Client: Which surface does this nanobody cover on its target, the plasmid stabilization system protein from Desulforamulus ruminis?

The target sequence: MDENEKHYRVVISQHANGRMWKHFYFLARVSEKAAEQMLNTMLKDIRSLETLPMRNPFYESSYLPENKYRYLLSAQRYRIVYFIEKAESTVYVEDIEDCRQSY

The starting nanobody: QVQLQESGGGLVQPGGSLRLSCAASGSVLFIFEMGWYRQAPGKQRELVAAIKGFEGAKYADSVKGRFTISRDNAKNTVYLQMNSLKPEDTAVYYCTATLFSSKKKYWGQGTQVTVSS

Here is the predicted structure of the unmutated complex.
């Protein structure tokens, strides 16, 4: 079977979902339109993990196992942190970080 | 695909209370609006309450002050606290969720609420 054509189910954890709402509300205080545009971009990027989710680099963290989590940059501001469960053909999105907070 | 699972229905005396819950599950969910509709035998399905993730709630006039809708965005779950229940509230209550990106509206299977002596 061609791994390039394999489709993965993408599941957003409760934590990541809460972080996504937090980021949305933060931006919506300034501009509802900008918040909606950010959310559209972020949801498209998360859905892109349905194919070739191994294409993105490993996520480095002192709190998480090495060589398990990966990340995808979204809207030039957020890191979508996820891991792949190949046995279940499932991608688990576990966090959505604001890169500007890391500086 | 979104699946909605309602719980909390049942039989209660007039003046009593019930709390309905509904959890949405599925891949890549960001739910714009969740809500509750009800349908009594022989009547049209009607909105009871709805809530958006970033705005306040709206209610049918017949339930204002007695029912409270709330949601937990992280859990994709909506609640309906029903107080001061009347026989007229007897109906099948349906959970709904409207996805942000597709604008599709999904319906639960319904849960029976019966207010009777």
């Amino acid at each position: 079977m061609d791994e390039n054509e394999k489709h993965y189910r993408v599941v957003i954890s409760q934590h990541a979902n809460g972080r996504m709402w937090k980021h949305f509300y933060f931006l919506a205080r300034v501009s509802e339109k900008a918040a909606e545009q950010m959310l559209n971009t972020m949801l498209k990027d998360i859905r892109s993990l349905e194919t070739l989710p191994m294409r993105n680099p490993f996520y480095e963290s002192s709190y998480l196992p090495e060589n398990k989590y990966r990340y995808l940059l979204s809207a030039q501001r957020y890191r979508i942190v996820y891991f792949i469960e190949k046995a279940e053909s499932t991608v688990y999105v576990e966090d959505i970080e604001d890169c500007r907070q890391s500086y | 695909q979104v699946q909605l699972q309602e719980s909390g229905g049942g039989l209660v005396q007039p003046g009593g209370s019930l709390r309905l819950s509904c959890a949405a599950s599925g891949s890549v969910l960001f739910i714009f609006e969740m809500g509750w509709y009800r349908q009594a035998p022989g009547k049209q399905r009607e909105l009871v309450a709805a809530i958006k993730g970033f705005e306040g709630a709206k209610y049918a006039d017949s339930v204002k002050g007695r029912f409270t809708i709330s949601r937990d965005n992280a859990k994709n779950t909506v609640y309906l606290q029903m107080n001061s229940l009347k026989p007229e509230d007897t109906a099948v209550y349906y959970c709904t969720a409207t996805l942000f990106s597709s604008k599709k509206k999904y319906w639960g299977q319904g849960t029976q609420v019966t207010v009777s002596s």

Consultant: A mostly helical face and the edge of a strand. The binder's CDR1 lies against target V10, M20, W21, L39, L43, I46 and R47, its CDR2 against F24 and Y25, and its CDR3 against E36 and L39. Its framework reaches target Q14, N17, W21 and Y25. Numbering is sequential along each chain, with no antibody scheme. All structures and effects here come from computer prediction rather than measurement.

Client: What happens to binding when the binder carries F30→Y + F54→W + F100→Y?

Consultant: It probably deteriorates. In the starting design, our baseline, binder F30 sits among target M20, W21, L39 and L43, F54 against F24 and Y25, and F100 against E36 and L39. The variant has no reliable pose. Added hydroxyls or bulk may fit poorly, but the three swaps cannot be separated.

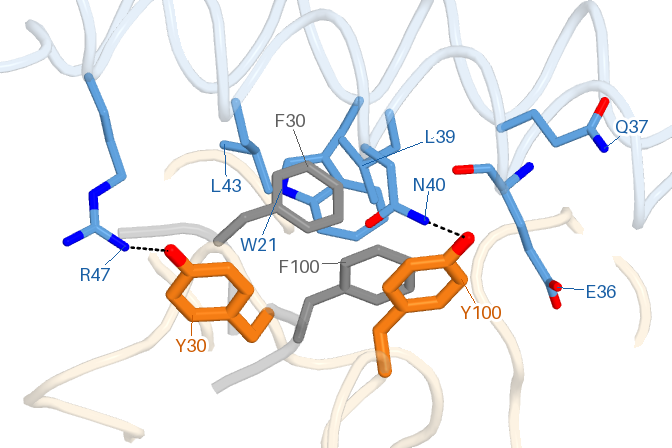
F100→Y and F30→Y, with old side chains gray, new ones orange, and target residues including W21, E36, L39 and L43 blue. These views use one predicted model apiece and draw its polar contacts as dashes; the description keeps to bonds found in a majority of the models.

Client: Is F32→Y expected to be affinity-enhancing or affinity-reducing?

Consultant: Expected to be enhancing, so it joins the baseline. Neither ring at this CDR1 position touches the target steadily, though binder S27 gains a hydrogen bond to the backbone of target V10. Any benefit seems indirect.

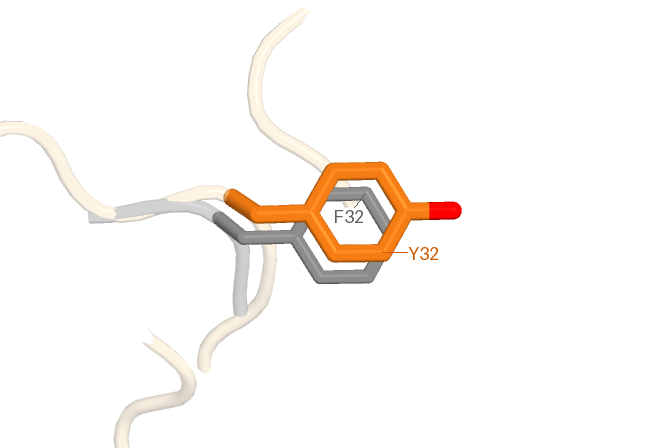
F32→Y, with no target residue near enough to draw.

Client: In which direction does L29→Y push binding?

Consultant: Downward, by prediction. Binder L29, in CDR1, only grazes target I12 and N17, yet with tyrosine the placement becomes uncertain. So little contact hardly explains the loss, though there may be no room for a ring.

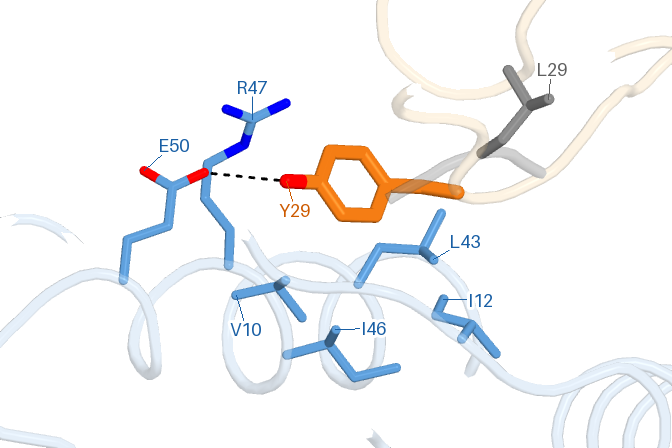
L29→Y near target V10, I12, I46 and R47.

Client: Is binding lower or higher after S27→K + L29→N + F30→Y?

Consultant: Much lower, as modelled. Binder S27 bonds to the backbone of target V10, L29 brushes I12 and N17, and F30 occupies the hydrophobic patch. No dependable pose remains. Added charge and polarity may suit this greasy area badly, but no single swap can be blamed.

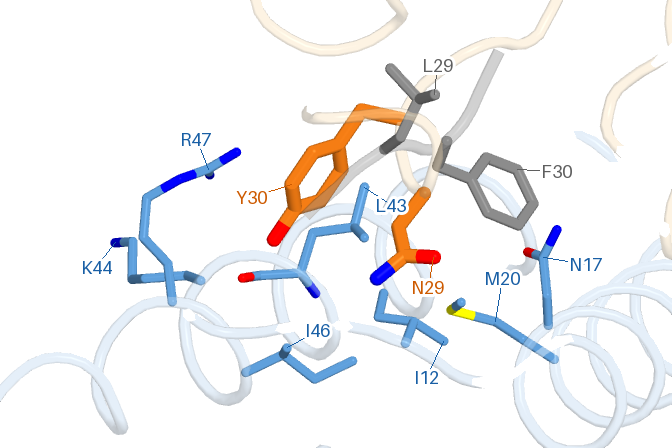
F30→Y and L29→N laid onto the earlier pose, near target I12, N17, M20 and L43.

Client: What's the binding outcome of E33→A + G53→P + S101→L?

Consultant: A large predicted improvement, and all three enter the baseline. In CDR2, G53 only skims target W21 and Y25, whereas proline nestles against both and F24. In CDR3, S101 grazes target N40, whereas leucine rests on N40 and L43. Binder position 33 has no steady contact either way.

Elsewhere, binder F54 gains target A28, R71 gains W21, and F100 gains L43. Proline stiffens loops and stacks well on aromatic rings, and leucine adds nonpolar surface, so both plausibly help, but the credit belongs to the set.

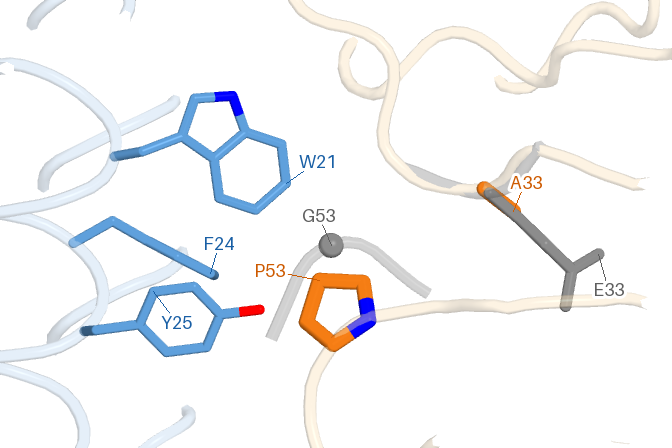
G53→P and E33→A with target W21, F24 and Y25, the old binder laid onto the new pose.

Client: What does V28→I do to binding?

Consultant: It probably deteriorates sharply. Binder V28, in CDR1, makes a backbone-to-backbone hydrogen bond with target V10 and tucks against V10, I46 and R47. Isoleucine adds just one carbon, yet leaves no trustworthy pose, suggesting a very tight fit.

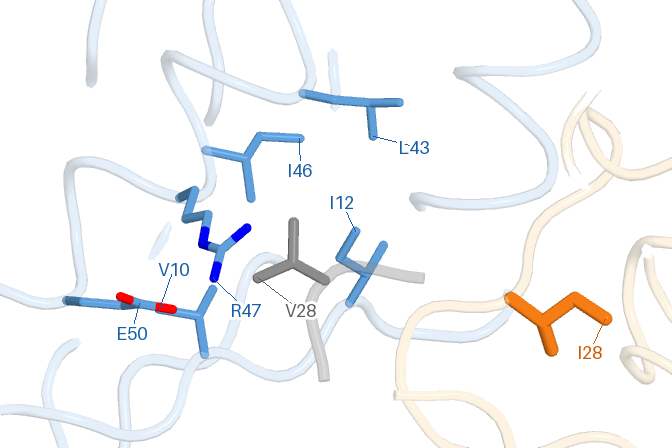
V28→I laid onto the earlier pose, near target V10, I46 and R47.

Client: Should S27→R + F54→Y + F100→M enhance or reduce affinity?

Consultant: It is expected to reduce it greatly. Binder S27 bonds to target V10, F54 covers F24, Y25, A28 and E32, and F100 covers E36, L39, N40 and L43. With three contact sites altered, the binder finds no settled position, and this trial cannot say which matters.

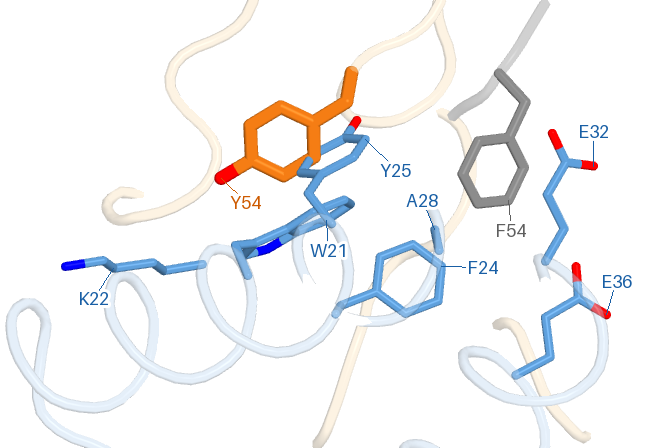
F54→Y laid onto the earlier pose, near target F24, Y25, A28 and E32.

Client: Which way does Y32→R push binding?

Consultant: Steeply downward, in the prediction. In the current baseline, binder Y32 hydrogen-bonds to target E36. Arginine could in principle pair with that acid, but no credible complex emerges. The ring's shape may matter more here than an opposite charge.

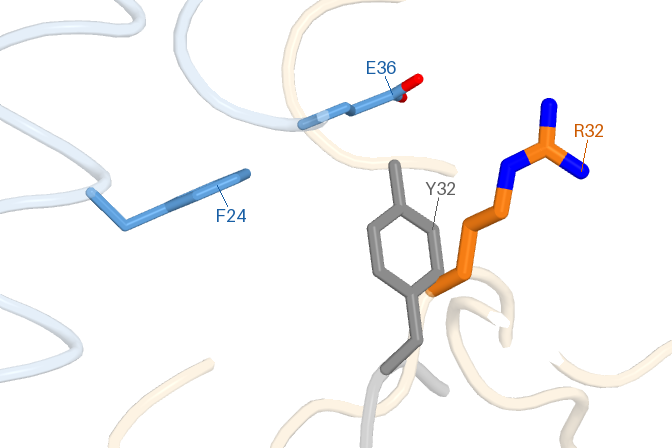
Y32→R beside target F24 and E36.

Client: Is binding lower or higher with S27→I + V28→E + F54→Y?

Consultant: Far lower, as computed, with no firm pose. Isoleucine lacks the hydroxyl of binder S27, glutamate puts charge where V28 meets target V10 and I46, and tyrosine adds a hydroxyl to the ring lying on target F24 and Y25. Any of these could contribute.

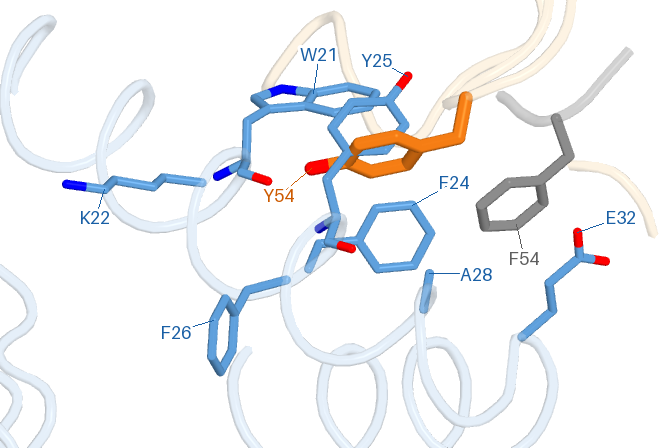
F54→Y laid onto the earlier pose, near target W21, F24, Y25 and A28.

Client: What's the outcome of F54→H?

Consultant: A large predicted reduction. Binder F54 spreads over target F24, Y25, A28 and E32, while the histidine variant cannot be placed with confidence. A smaller, more polar ring presumably covers that largely nonpolar surface less well.

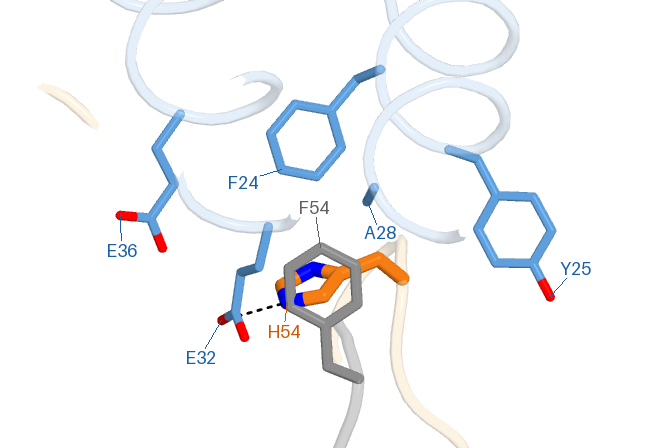
F54→H among target F24, Y25, A28 and E32.

Client: What happens to binding with V28→K?

Consultant: It probably deteriorates badly. The baseline's valine fits against target V10, I46 and R47, but lysine gives no convincing arrangement. It is longer and brings positive charge near R47. Since isoleucine also loses, size alone may be enough.

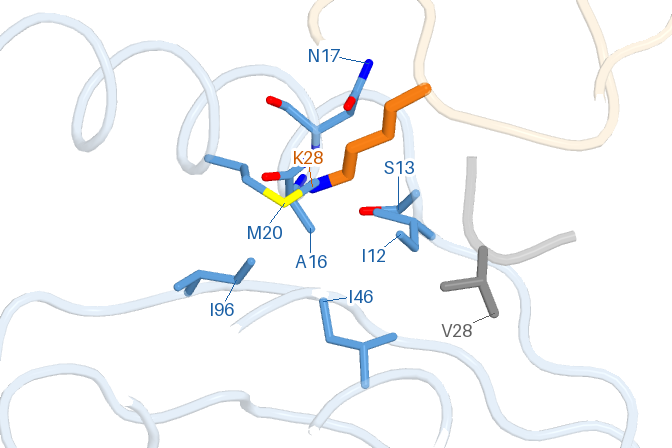
V28→K laid onto the earlier pose, near target I12, N17, M20 and I46.

Client: Is V28→M expected to enhance affinity or reduce it?

Consultant: To reduce it strongly, by prediction. Methionine is nonpolar and flexible, yet no stable placement replaces valine's contacts with target V10, I46 and R47. The site seems to need compactness as well as hydrophobicity.

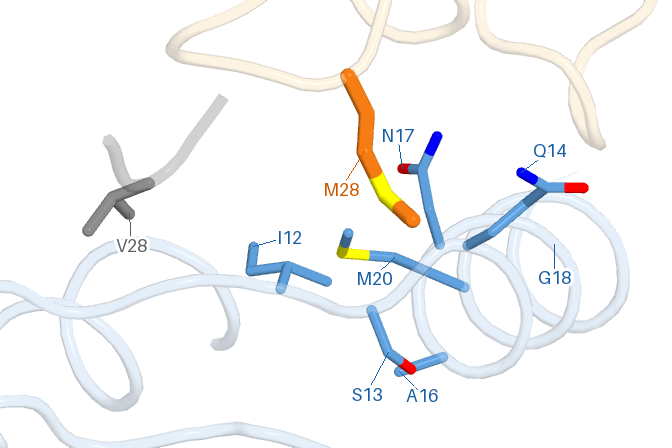
V28→M laid onto the earlier pose, near target I12, A16, N17 and M20.

Client: In which direction does V28→I + P53→A + F54→G move binding?

Consultant: Far downward, as modelled, and the pose is unresolved. Alanine and glycine strip away much of the CDR2 surface that meets target W21, F24 and Y25. But V28→I is heavily penalized alone, so their own cost is unknown.

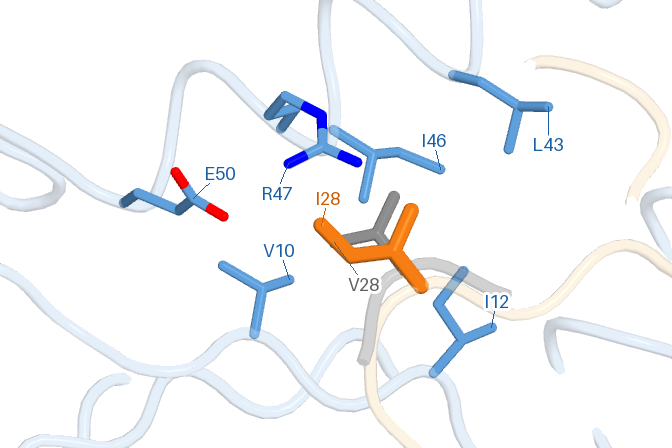
V28→I near target V10, I46 and R47.

Client: Is binding lower or higher after F54→Y alone?

Consultant: Predicted to be much lower. One added hydroxyl on the ring covering target F24, Y25, A28 and E32 leaves the docking in doubt. Together with histidine, this suggests a dislike of polar groups here. It could also account for the losses in both combinations containing this swap.

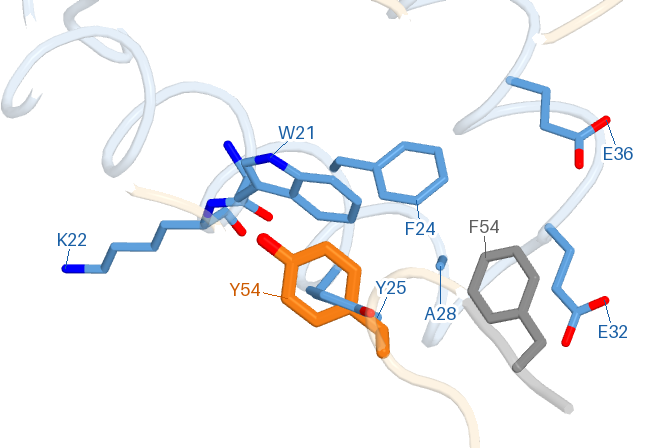
F54→Y laid onto the earlier pose, near target F24, Y25, A28 and E32.

Client: What's the binding outcome of F100→K?

Consultant: A predicted improvement, carried into the baseline. Binder F100 leans on target E36, L39, N40 and L43. Lysine gives up N40, keeps both leucines and forms a salt bridge with E36. It likely suits this border between greasy and acidic surface because it has a hydrocarbon stem and a charged tip. Binder S27 also gains packing against target R9, L29 against V10, and Y32 against E36.

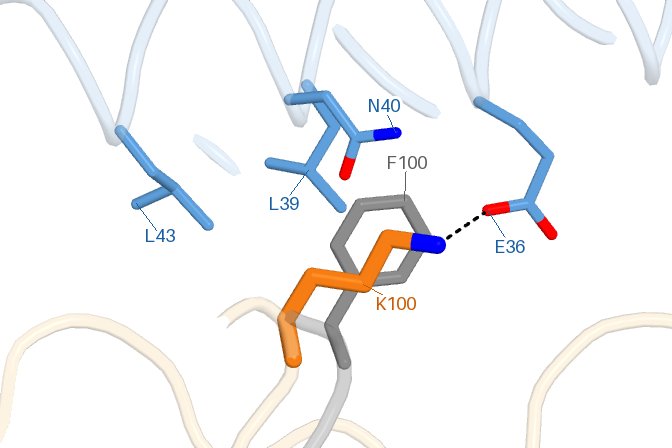
F100→K with target E36, L39, N40 and L43.

Client: What happens to binding with F30→Y on its own?

Consultant: It probably deteriorates severely. Binder F30 sits amid target M20, W21, L39 and L43, and the tyrosine version has no well-defined pose. The hydroxyl would likely be buried without a good partner, which may also have hurt the earlier combinations that include it.

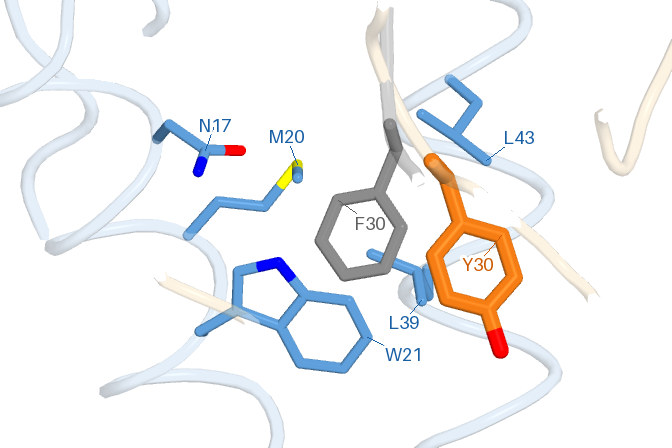
F30→Y among target M20, W21, L39 and L43.

Client: Is L29→F expected to be enhancing or reducing?

Consultant: Expected to be strongly reducing. Binder L29 now rests on target V10, I12 and R47, and phenylalanine yields no dependable complex. Tyrosine loses here too, so the ring's bulk or shape is a likelier cause than polarity.

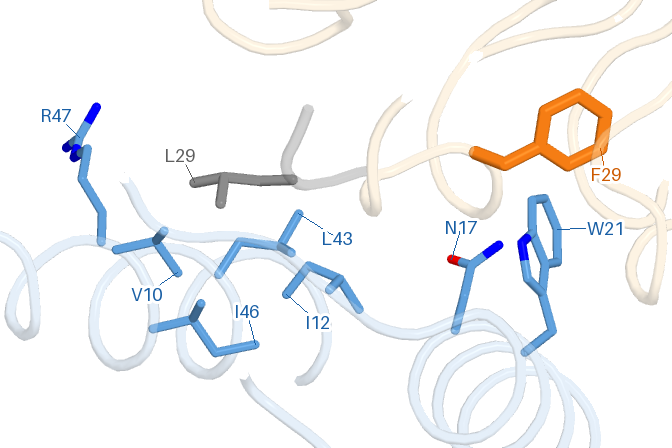
L29→F laid onto the earlier pose, near target V10, I12 and R47.

Client: Which design comes out best overall?

Consultant: The one carrying F32→Y + E33→A + G53→P + F100→K + S101→L. Its interface is confidently modelled, and its predicted binding is far better than the starting design's.

Its sequence: QVQLQESGGGLVQPGGSLRLSCAASGSVLFIYAMGWYRQAPGKQRELVAAIKPFEGAKYADSVKGRFTISRDNAKNTVYLQMNSLKPEDTAVYYCTATLKLSKKKYWGQGTQVTVSS

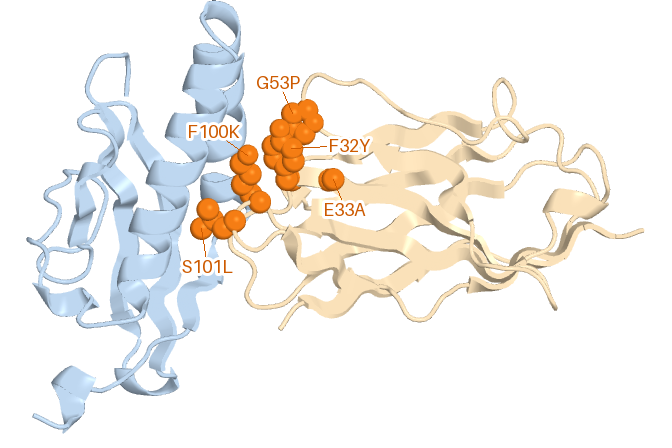
The whole final complex, target pale blue and binder pale orange, with side chains that differ from the start as orange spheres.

Client: So what does this target want from a binder?

Consultant: The predictions favor closely fitted nonpolar side chains: binder F30 on target M20, W21, L39 and L43, F54 on F24, Y25 and A28, and L29 on V10, I12 and R47. They also favor binder P53 against target W21 and F24, and L101 against N40, L43 and K44, although those arrive together with A33.

For polar contacts, they favor binder K100 and Y32 pairing with target E36. The framework residues N73, A74 and N76, never varied, hydrogen-bond to target N17.

They argue against tyrosine at binder position 30, polar rings at 54, aromatics at 29 and arginine at 32. They also favor keeping V28: it is not among the final design's contacts, but every larger replacement tried is predicted to weaken binding greatly.